Designing a minibinder against a Streptomyces HicA toxin

A phenylalanine on a beta strand, with arginines and a histidine nearby, marks the site studied here. The target is a Streptomyces toxin of the HicA family, part of a type II toxin-antitoxin system, and the binder is a helical protein of 88 residues. Every structure and binding outcome below comes from computation, not from experiment.

Target sequence: MAGEVSRLLRELRRAGAHIERTPGGHWRVSHPQANRLVFLACTPSGSRWKANRITELRHAGIPVNET

Starting binder: SGGDDAIIDQLEDLVDDPKAFGEYVHNLIKNGEIPPGGAASSSSSSSSSSARRLARATKKVYKKLKKKIAKLDLPKEVRAYLKAVAAS

Folding the sequences together gives this model.
């Protein structure tokens, strides 16, 4: 799970996203071309966390190739 | 819808991050995902089921964070929305 978060963050940075750590254990993801923030838990749990975050990233207008 | 489910999941994931929760709600308001007065809609509208789901999820998380959020310097529109969903 930690490796998946790191890979997703790397892809988001490559796509031009700005990523900052929050005091409460999330990564705040923004993009100059996006209209919405997305927060990624540093230690996500549950089997649907990645699909839910990717859905929100795409709805925000952040290009992601992850499946 | 699937977009609503992802937003609700995000809100629930932020239960341990009160500042991020406030920023996320503020961003939803700015983007029109939370319409003005959406939580105050009392049930006679047939088109507001997404707004009701979102308000319900926001209320649930806010109740857990209320004391921590009271200490934060949040935008007025965020505080107004949180107050409205808590009252509904």
């Amino acid at each position: 799970m930690a490796g998946e978060v790191s890979r997703l963050l790397r892809e988001l940075r490559r796509a031009g996203a700005h990523i900052e750590r929050t005091p409460g254990g999330h990564w705040r993801v923004s993009h100059p071309q996006a209209n919405r923030l997305v927060f990624l838990a540093c230690t996500p749990s549950g089997s649907r966390w990645k699909a839910n975050r990717i859905t929100e990233l795409r709805h925000a207008g952040i290009p992601v190739n992850e499946t | 819808s699937g977009g609503d489910d992802a937003i609700i999941d995000q809100l629930e994931d932020l239960v341990d991050d009160p500042k991020a929760f406030g920023e996320y709600v503020h961003n939803l308001i700015k983007n029109g995902e939370i319409p003005p007065g959406g939580a105050a809609s009392s049930s006679s509208s047939s088109s507001s089921s997404s707004a009701r789901r979102l308000a319900r999820a926001t209320k649930k998380v806010y109740k857990k964070l209320k004391k921590k959020i009271a200490k934060l310097d949040l935008p007025k529109e965020v505080r107004a929305y949180l107050k409205a969903v808590a009252a509904s």

Edits always name binder residues. Each variant is built on the incumbent, the best design so far, and compared with it.

1. Ala20, in the binder's second helix, rests against the target's Phe39. Should Ala20Glu be kept or cut? Cut, since predicted binding worsens. Glu20 still meets Phe39 and reaches the target's Thr22, but binder Ala6 and Asp17 lose some packing. A long, charged side chain probably fits poorly beside the aromatic ring.

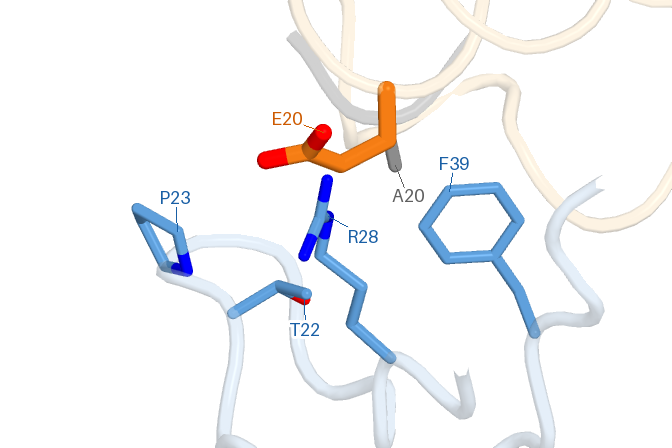
Ala20Glu near the target's Thr22 and Phe39, with the old side chain gray, the new one orange and target residues blue. Dashes in these pictures mark polar contacts in a single prediction; the text follows the consensus of the predictions, so the two can differ.

2. Binder Tyr24 packs against the target's Phe39 and Glu56 and hydrogen bonds to the latter. Is Tyr24Asn an upgrade? No, the prediction is a large downgrade. Asn24 touches only Phe39, apparently too short to reach Glu56 and lacking the ring's broad packing surface.

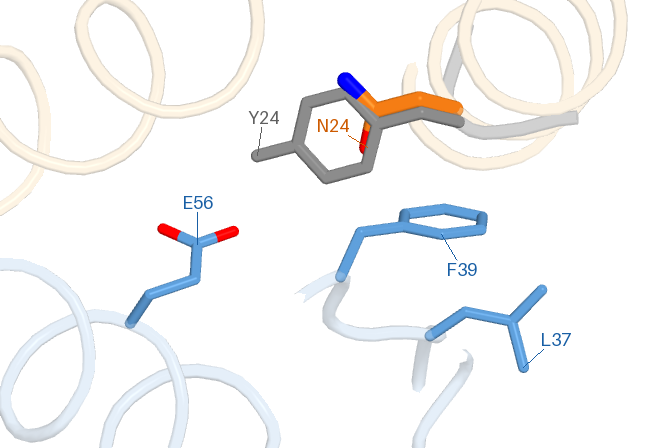
Tyr24Asn with the target's Leu37, Phe39 and Glu56.

3. Binder Gln10 hydrogen bonds to the backbone of the target's Phe39 and packs against Phe39, Arg53 and Glu56. In the following loop, Asp16 grazes target Gly24, and Asp17 hydrogen bonds to target Thr22 and His26. Binder Glu33 pairs with target Arg36. What would happen with Gln10Tyr + Asp16Tyr + Asp17Gln + Glu33Asp? Predicted binding weakens sharply, and no reliable complex emerges. A bulky ring at the closely surrounded position 10 is one suspect among these edits.

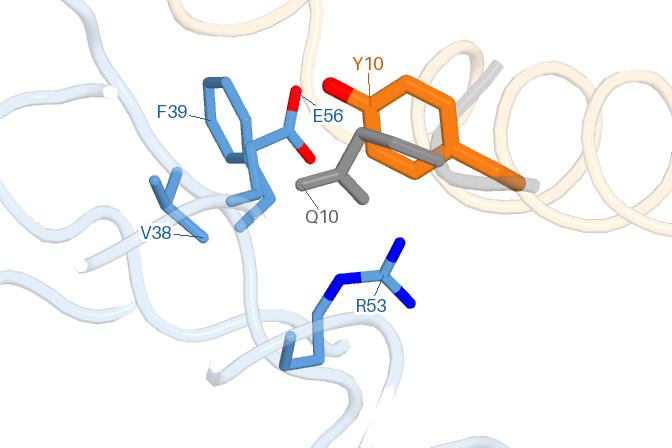
Gln10Tyr laid onto the earlier design's pose, with the target's Phe39, Arg53 and Glu56.

4. Gln10Asp changes only that first-helix glutamine, which bonds to the target's Phe39 backbone. What does it do to affinity? It lowers predicted affinity greatly, leaving the binder's placement uncertain. Aspartate is shorter, cannot donate a hydrogen bond as an amide does, and brings negative charge near the target's Glu56. Any of these could explain the loss.

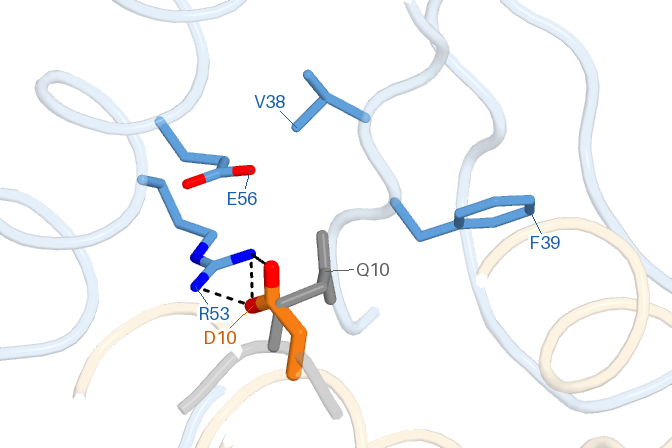
Gln10Asp with the target's Val38, Phe39, Arg53 and Glu56.

5. Binder Gly2 brushes the target's Thr55, while Asn27 lies against target Arg36 and Leu37 and hydrogen bonds to the Leu37 backbone. Does Gly2Thr + Asn27Ser make the binder stick better? Yes, predicted binding improves, and this variant becomes the incumbent. Both positions keep their contacts. Binder Tyr24 gains packing on Leu37 and Asn31 gains a hydrogen bond to target Asn35, although Glu33 loses its salt bridge. The smaller serine may let the helix settle closer, but neither edit is tested alone.

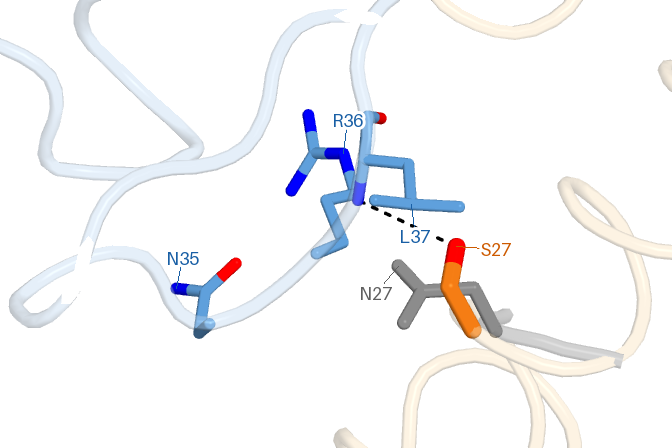
Asn27Ser with the target's Asn35, Arg36 and Leu37.

6. Binder Ile7 packs on the target's Arg36, which Leu28 only skims. Leu14 rests on target His26 and Phe39, and Asp17 bonds to Thr22 and His26. What would you expect from Ile7Thr + Leu14Ile + Asp17Phe + Leu28His? Expect much weaker binding. The model finds no convincing arrangement, perhaps because the variant gives up both hydrophobic packing and the aspartate's hydrogen bonds.

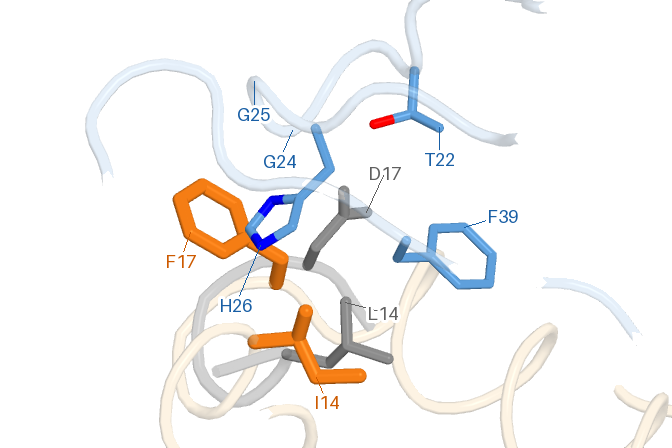
Asp17Phe and Leu14Ile with the target's Thr22, His26 and Phe39.

7. Binder Asp13 hydrogen bonds to the target's His26 through both backbone and side chain, and Glu23 forms a salt bridge with target Arg28. Is Asp13Pro + Glu23Gln one to keep? No, modelled binding is far worse. Pro13 hardly meets His26, Gln23 offers Arg28 a neutral hydrogen bond, and binder Ala6 and Asp9 lose contacts. Proline may distort the first helix, compounding the lost charge pair.

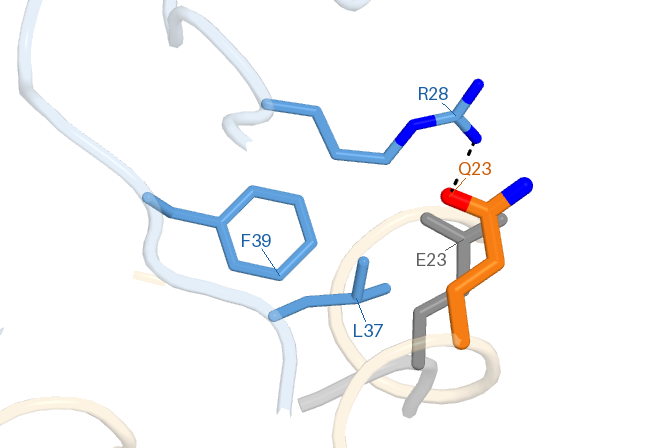
Glu23Gln with the target's Arg28, Leu37 and Phe39.

8. The binder's Asp13, Asp16, Glu23 and Ser27 meet the target's His26, Gly24 (faintly), Arg28 and Arg36 with Leu37, respectively. Is Asp13Thr + Asp16Asn + Glu23Asp + Ser27Pro an upgrade? No, it is a predicted downgrade. Asp23 preserves the salt bridge, but Thr13 keeps only the backbone bond to His26, Asn16 drifts out of contact, and Pro27 loses Leu37. Those lost hydrogen bonds, and a proline within a helix, plausibly outweigh gains elsewhere.

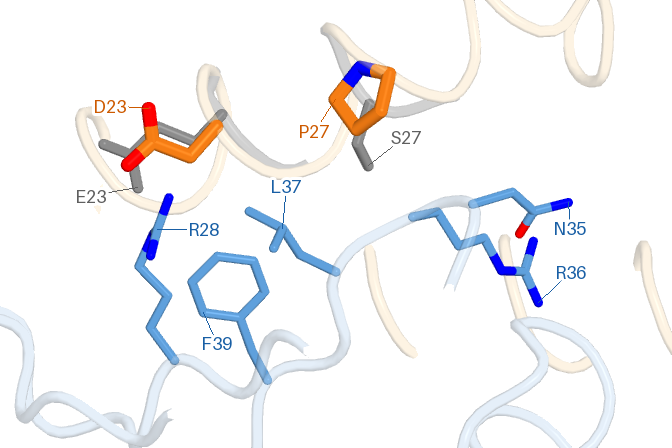
Ser27Pro and Glu23Asp with the target's Arg28, Arg36 and Leu37.

9. Binder Asp9 packs on the target's Asn52 and pairs with Arg53. Gln10, Glu23 and Ser27 hold target Phe39, Arg28 and Leu37. Suppose Asp9His + Gln10Ala + Glu23Trp + Ser27Glu were introduced: how would binding respond? It would likely weaken severely, as no dependable binding mode is found. Removing the acidic partners of the arginines along with the glutamine's amide probably strips away too much.

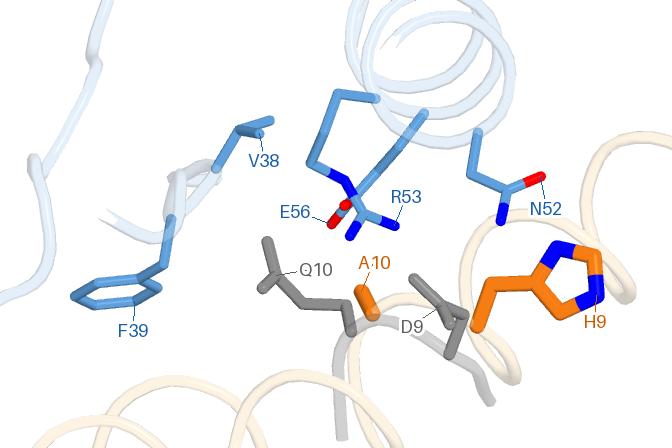
Gln10Ala and Asp9His with the target's Phe39, Asn52 and Arg53.

10. Val15, in the loop after the binder's first helix, makes no lasting contact with the target. What does Val15Ala do to affinity? It leaves predicted affinity about unchanged, so the incumbent stays. Ala15 also stays clear of the target, which probably explains the tolerance.

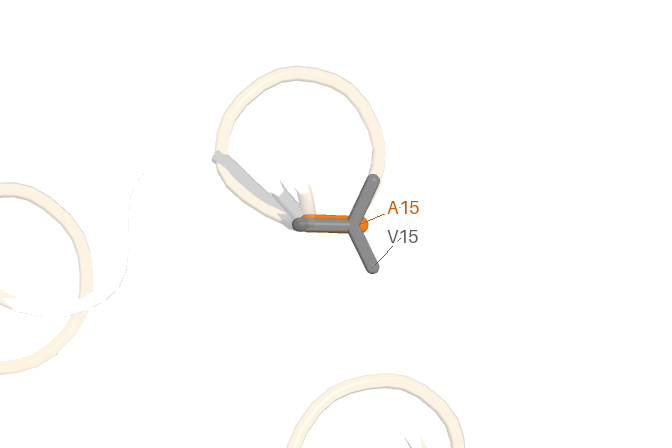
Val15Ala, with no target residue close enough to be drawn.

11. The binder's Asp9, Gln10, Asp17 and Glu23 make polar contacts with the target's Arg53, Phe39 backbone, His26 and Arg28. Does Asp9Asn + Gln10Val + Asp17Thr + Glu23Leu help it stick? No, predicted binding is much worse, without a trustworthy docked structure. The neutral replacements cannot form salt bridges, and valine's side chain cannot hydrogen bond, so several losses likely add up.

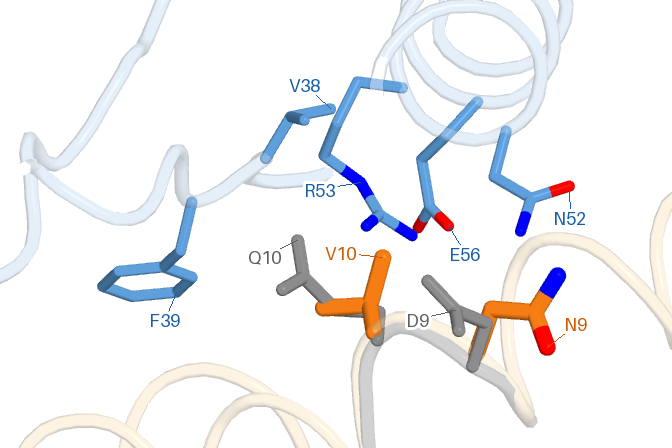
Gln10Val and Asp9Asn laid onto the earlier design's pose, with the target's Phe39, Asn52 and Arg53.

12. Binder Thr2 grazes the target's Thr55. The binder's own His26, in its second helix, and Ser49 and Lys60, in its third, have no steady target contacts. What would you expect from Thr2Ser + His26Asp + Ser49Ala + Lys60Arg? Expect stronger binding, and all these edits carry forward. The new residues engage the target no more than the old, and binder Ala6 loses packing on target Glu56, so the contacts do not explain the gain.

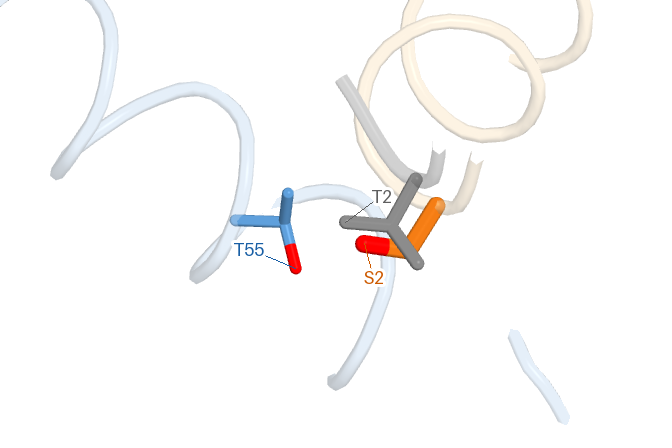
Thr2Ser with the target's Thr55.

13. Binder Leu14 packs against the target's His26 and Phe39, while Glu33 now only brushes target Arg36. What is the call on Leu14Ile + Glu33Leu? Cut, because computed binding worsens. Ile14 keeps the same partners and Leu33 packs on Arg36, but binder Asn31 loses its hydrogen bond to target Asn35. That loss or isoleucine's different branching may matter, although added packing elsewhere leaves the cause unclear.

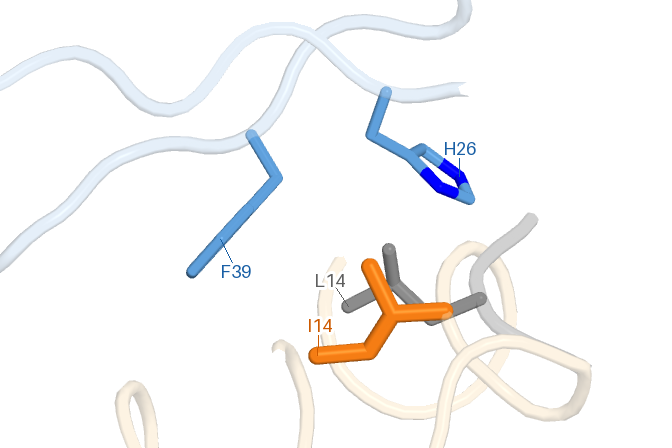
Leu14Ile with the target's His26 and Phe39.

14. Binder Asp17 hydrogen bonds to the target's Thr22, His26 and Gly24 backbone. Is Asp17Phe alone an upgrade? No, the model makes it a downgrade. Phe17 still packs on Gly24 and His26 but makes none of those bonds, and binder Asp13 loses its backbone bond to His26. This patch seems to need a polar partner more than a large surface.

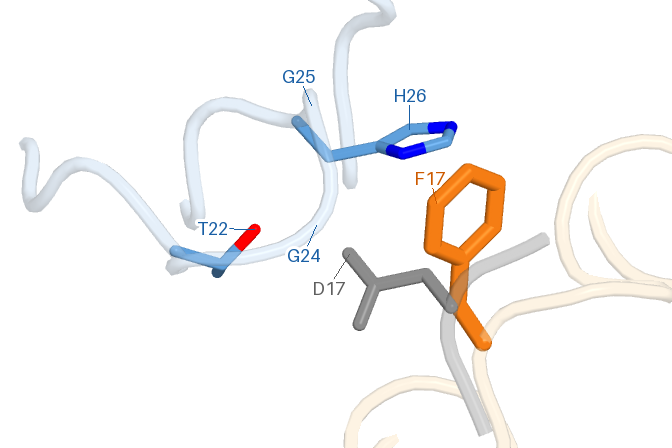
Asp17Phe with the target's Thr22, Gly24 and His26.

15. Gly3, at the start of the binder's first helix, makes glancing contact with the target's Thr55 and His59. Suppose Gly3Leu were introduced: what would happen? Binding would likely improve, making this the new incumbent. Leu3 packs on His59, binder Glu33 gains a hydrogen bond to it, and Leu28 meets target Arg36, while Gln10 and Tyr24 shed some packing. Leucine probably fills space that glycine leaves empty, and it may also steady the helix.

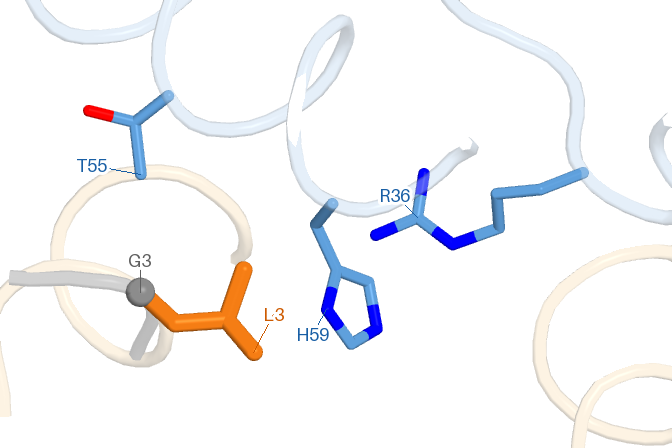
Gly3Leu with the target's Arg36, Thr55 and His59.

16. Binder Ser2 skims the target's Thr55, Leu3 rests on His59, Asp13 bonds to target His26, and Lys30 has no regular partner. What does Ser2Thr + Leu3Phe + Asp13Ile + Lys30Tyr do to affinity? It lowers predicted affinity steeply. Phe3 spreads onto target Arg36 and Glu56, and Ile13 reaches Ala41 but loses the side-chain bond to His26. Binder Ala6, Asp9 and Leu14 all lose packing, suggesting that the added bulk shifts the first helix.

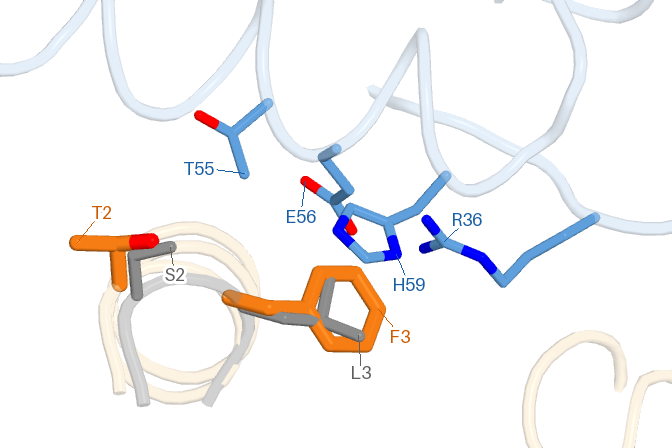
Leu3Phe and Ser2Thr with the target's Arg36, Thr55, Glu56 and His59.

17. Along the binder's second helix, Ala20 meets target Phe39, Glu23 pairs with Arg28, Ser27 bonds to Leu37, and Leu28 packs on Arg36. Does Ala20Arg + Glu23Arg + Ser27Thr + Leu28Val give a tighter grip? No, predicted binding falls drastically, and the complex cannot be modelled with confidence. New arginines near the target's Arg28 would plausibly turn attraction into repulsion.

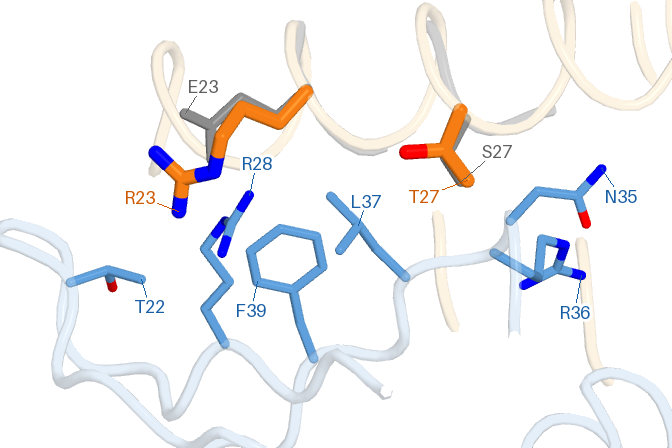
Ser27Thr and Glu23Arg laid onto the earlier design's pose, with the target's Arg28, Arg36 and Leu37.

18. The binder's Asp9, Asp13, Ala20 and Ser27 engage the target's Arg53, His26, Phe39 and Leu37 in turn. What would you expect from Asp9Pro + Asp13Ser + Ala20Gly + Ser27Asn? Expect far weaker binding. Pro9 loses the salt bridge, Ser13 retains only the backbone bond, and Gly20 scarcely reaches Phe39, while Asn27 matches serine's contacts. Binder Leu3 also leaves target His59, consistent with proline disturbing the first helix, though no edit is isolated.

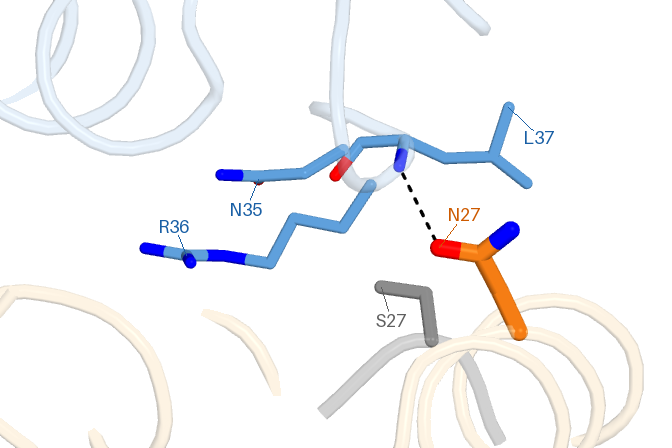
Ser27Asn with the target's Asn35, Arg36 and Leu37.

19. Binder Ile8, Val15, Leu54 and Lys63 make no sustained contact with the target. Is Ile8Val + Val15Ala + Leu54Ile + Lys63Arg a keep, a cut or a matter of indifference? Indifference: predicted binding is about flat, and the incumbent stands. The replacements also stay off the target, and these mild swaps presumably leave the fold intact.

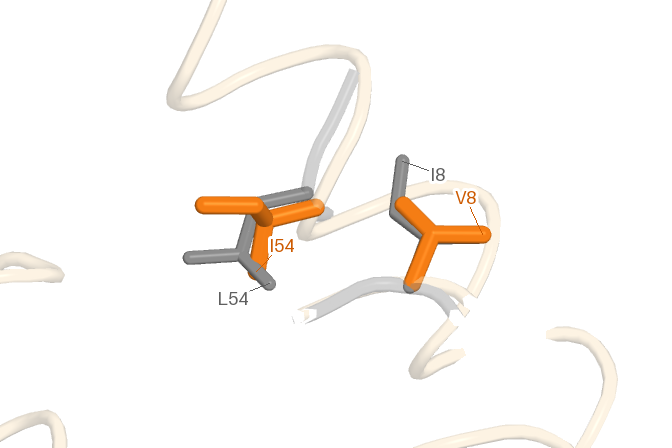
Ile8Val and Leu54Ile, with no target residue close enough to be drawn.

The best design overall is variant 15, which differs from the start by Gly2Ser + Gly3Leu + His26Asp + Asn27Ser + Ser49Ala + Lys60Arg. Its interface is modelled with confidence, and its predicted binding is far better than the starting binder's.

Final binder: SSLDDAIIDQLEDLVDDPKAFGEYVDSLIKNGEIPPGGAASSSSSSSSASARRLARATKRVYKKLKKKIAKLDLPKEVRAYLKAVAAS

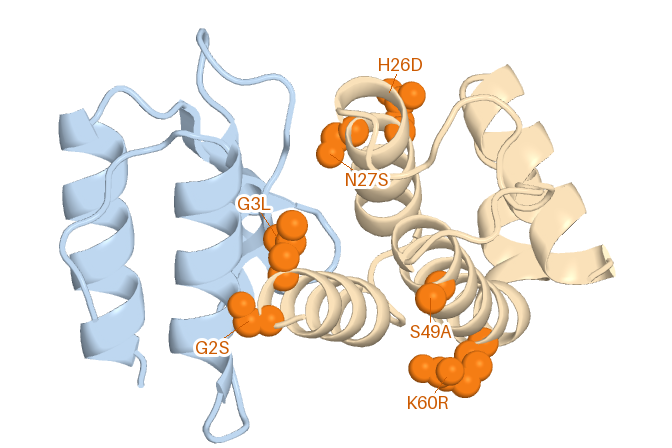
The final complex, with the target pale blue, the binder pale orange and the side chains that differ from the start as orange spheres.

The predictions favor a binder that surrounds the target's Phe39 with Gln10, Leu14, Ala20 and Tyr24. Single edits support an amide that reaches the strand backbone at position 10, a small side chain at 20, and a ring whose hydroxyl reaches target Glu56 at 24. They also support aspartate at 17, facing target Thr22 and His26, and leucine at 3, against target His59.

On evidence from combined edits only, the predictions also favor acids at binder positions 9, 13 and 23, facing the target's Arg53, His26 and Arg28, and a small hydrogen-bonding residue at 27 beside the Leu37 backbone. They argue against replacing Gln10, shortening Tyr24, trading polar contacts for hydrophobic bulk, placing prolines in the interface helices, or bringing positive charge up to the target's Arg28.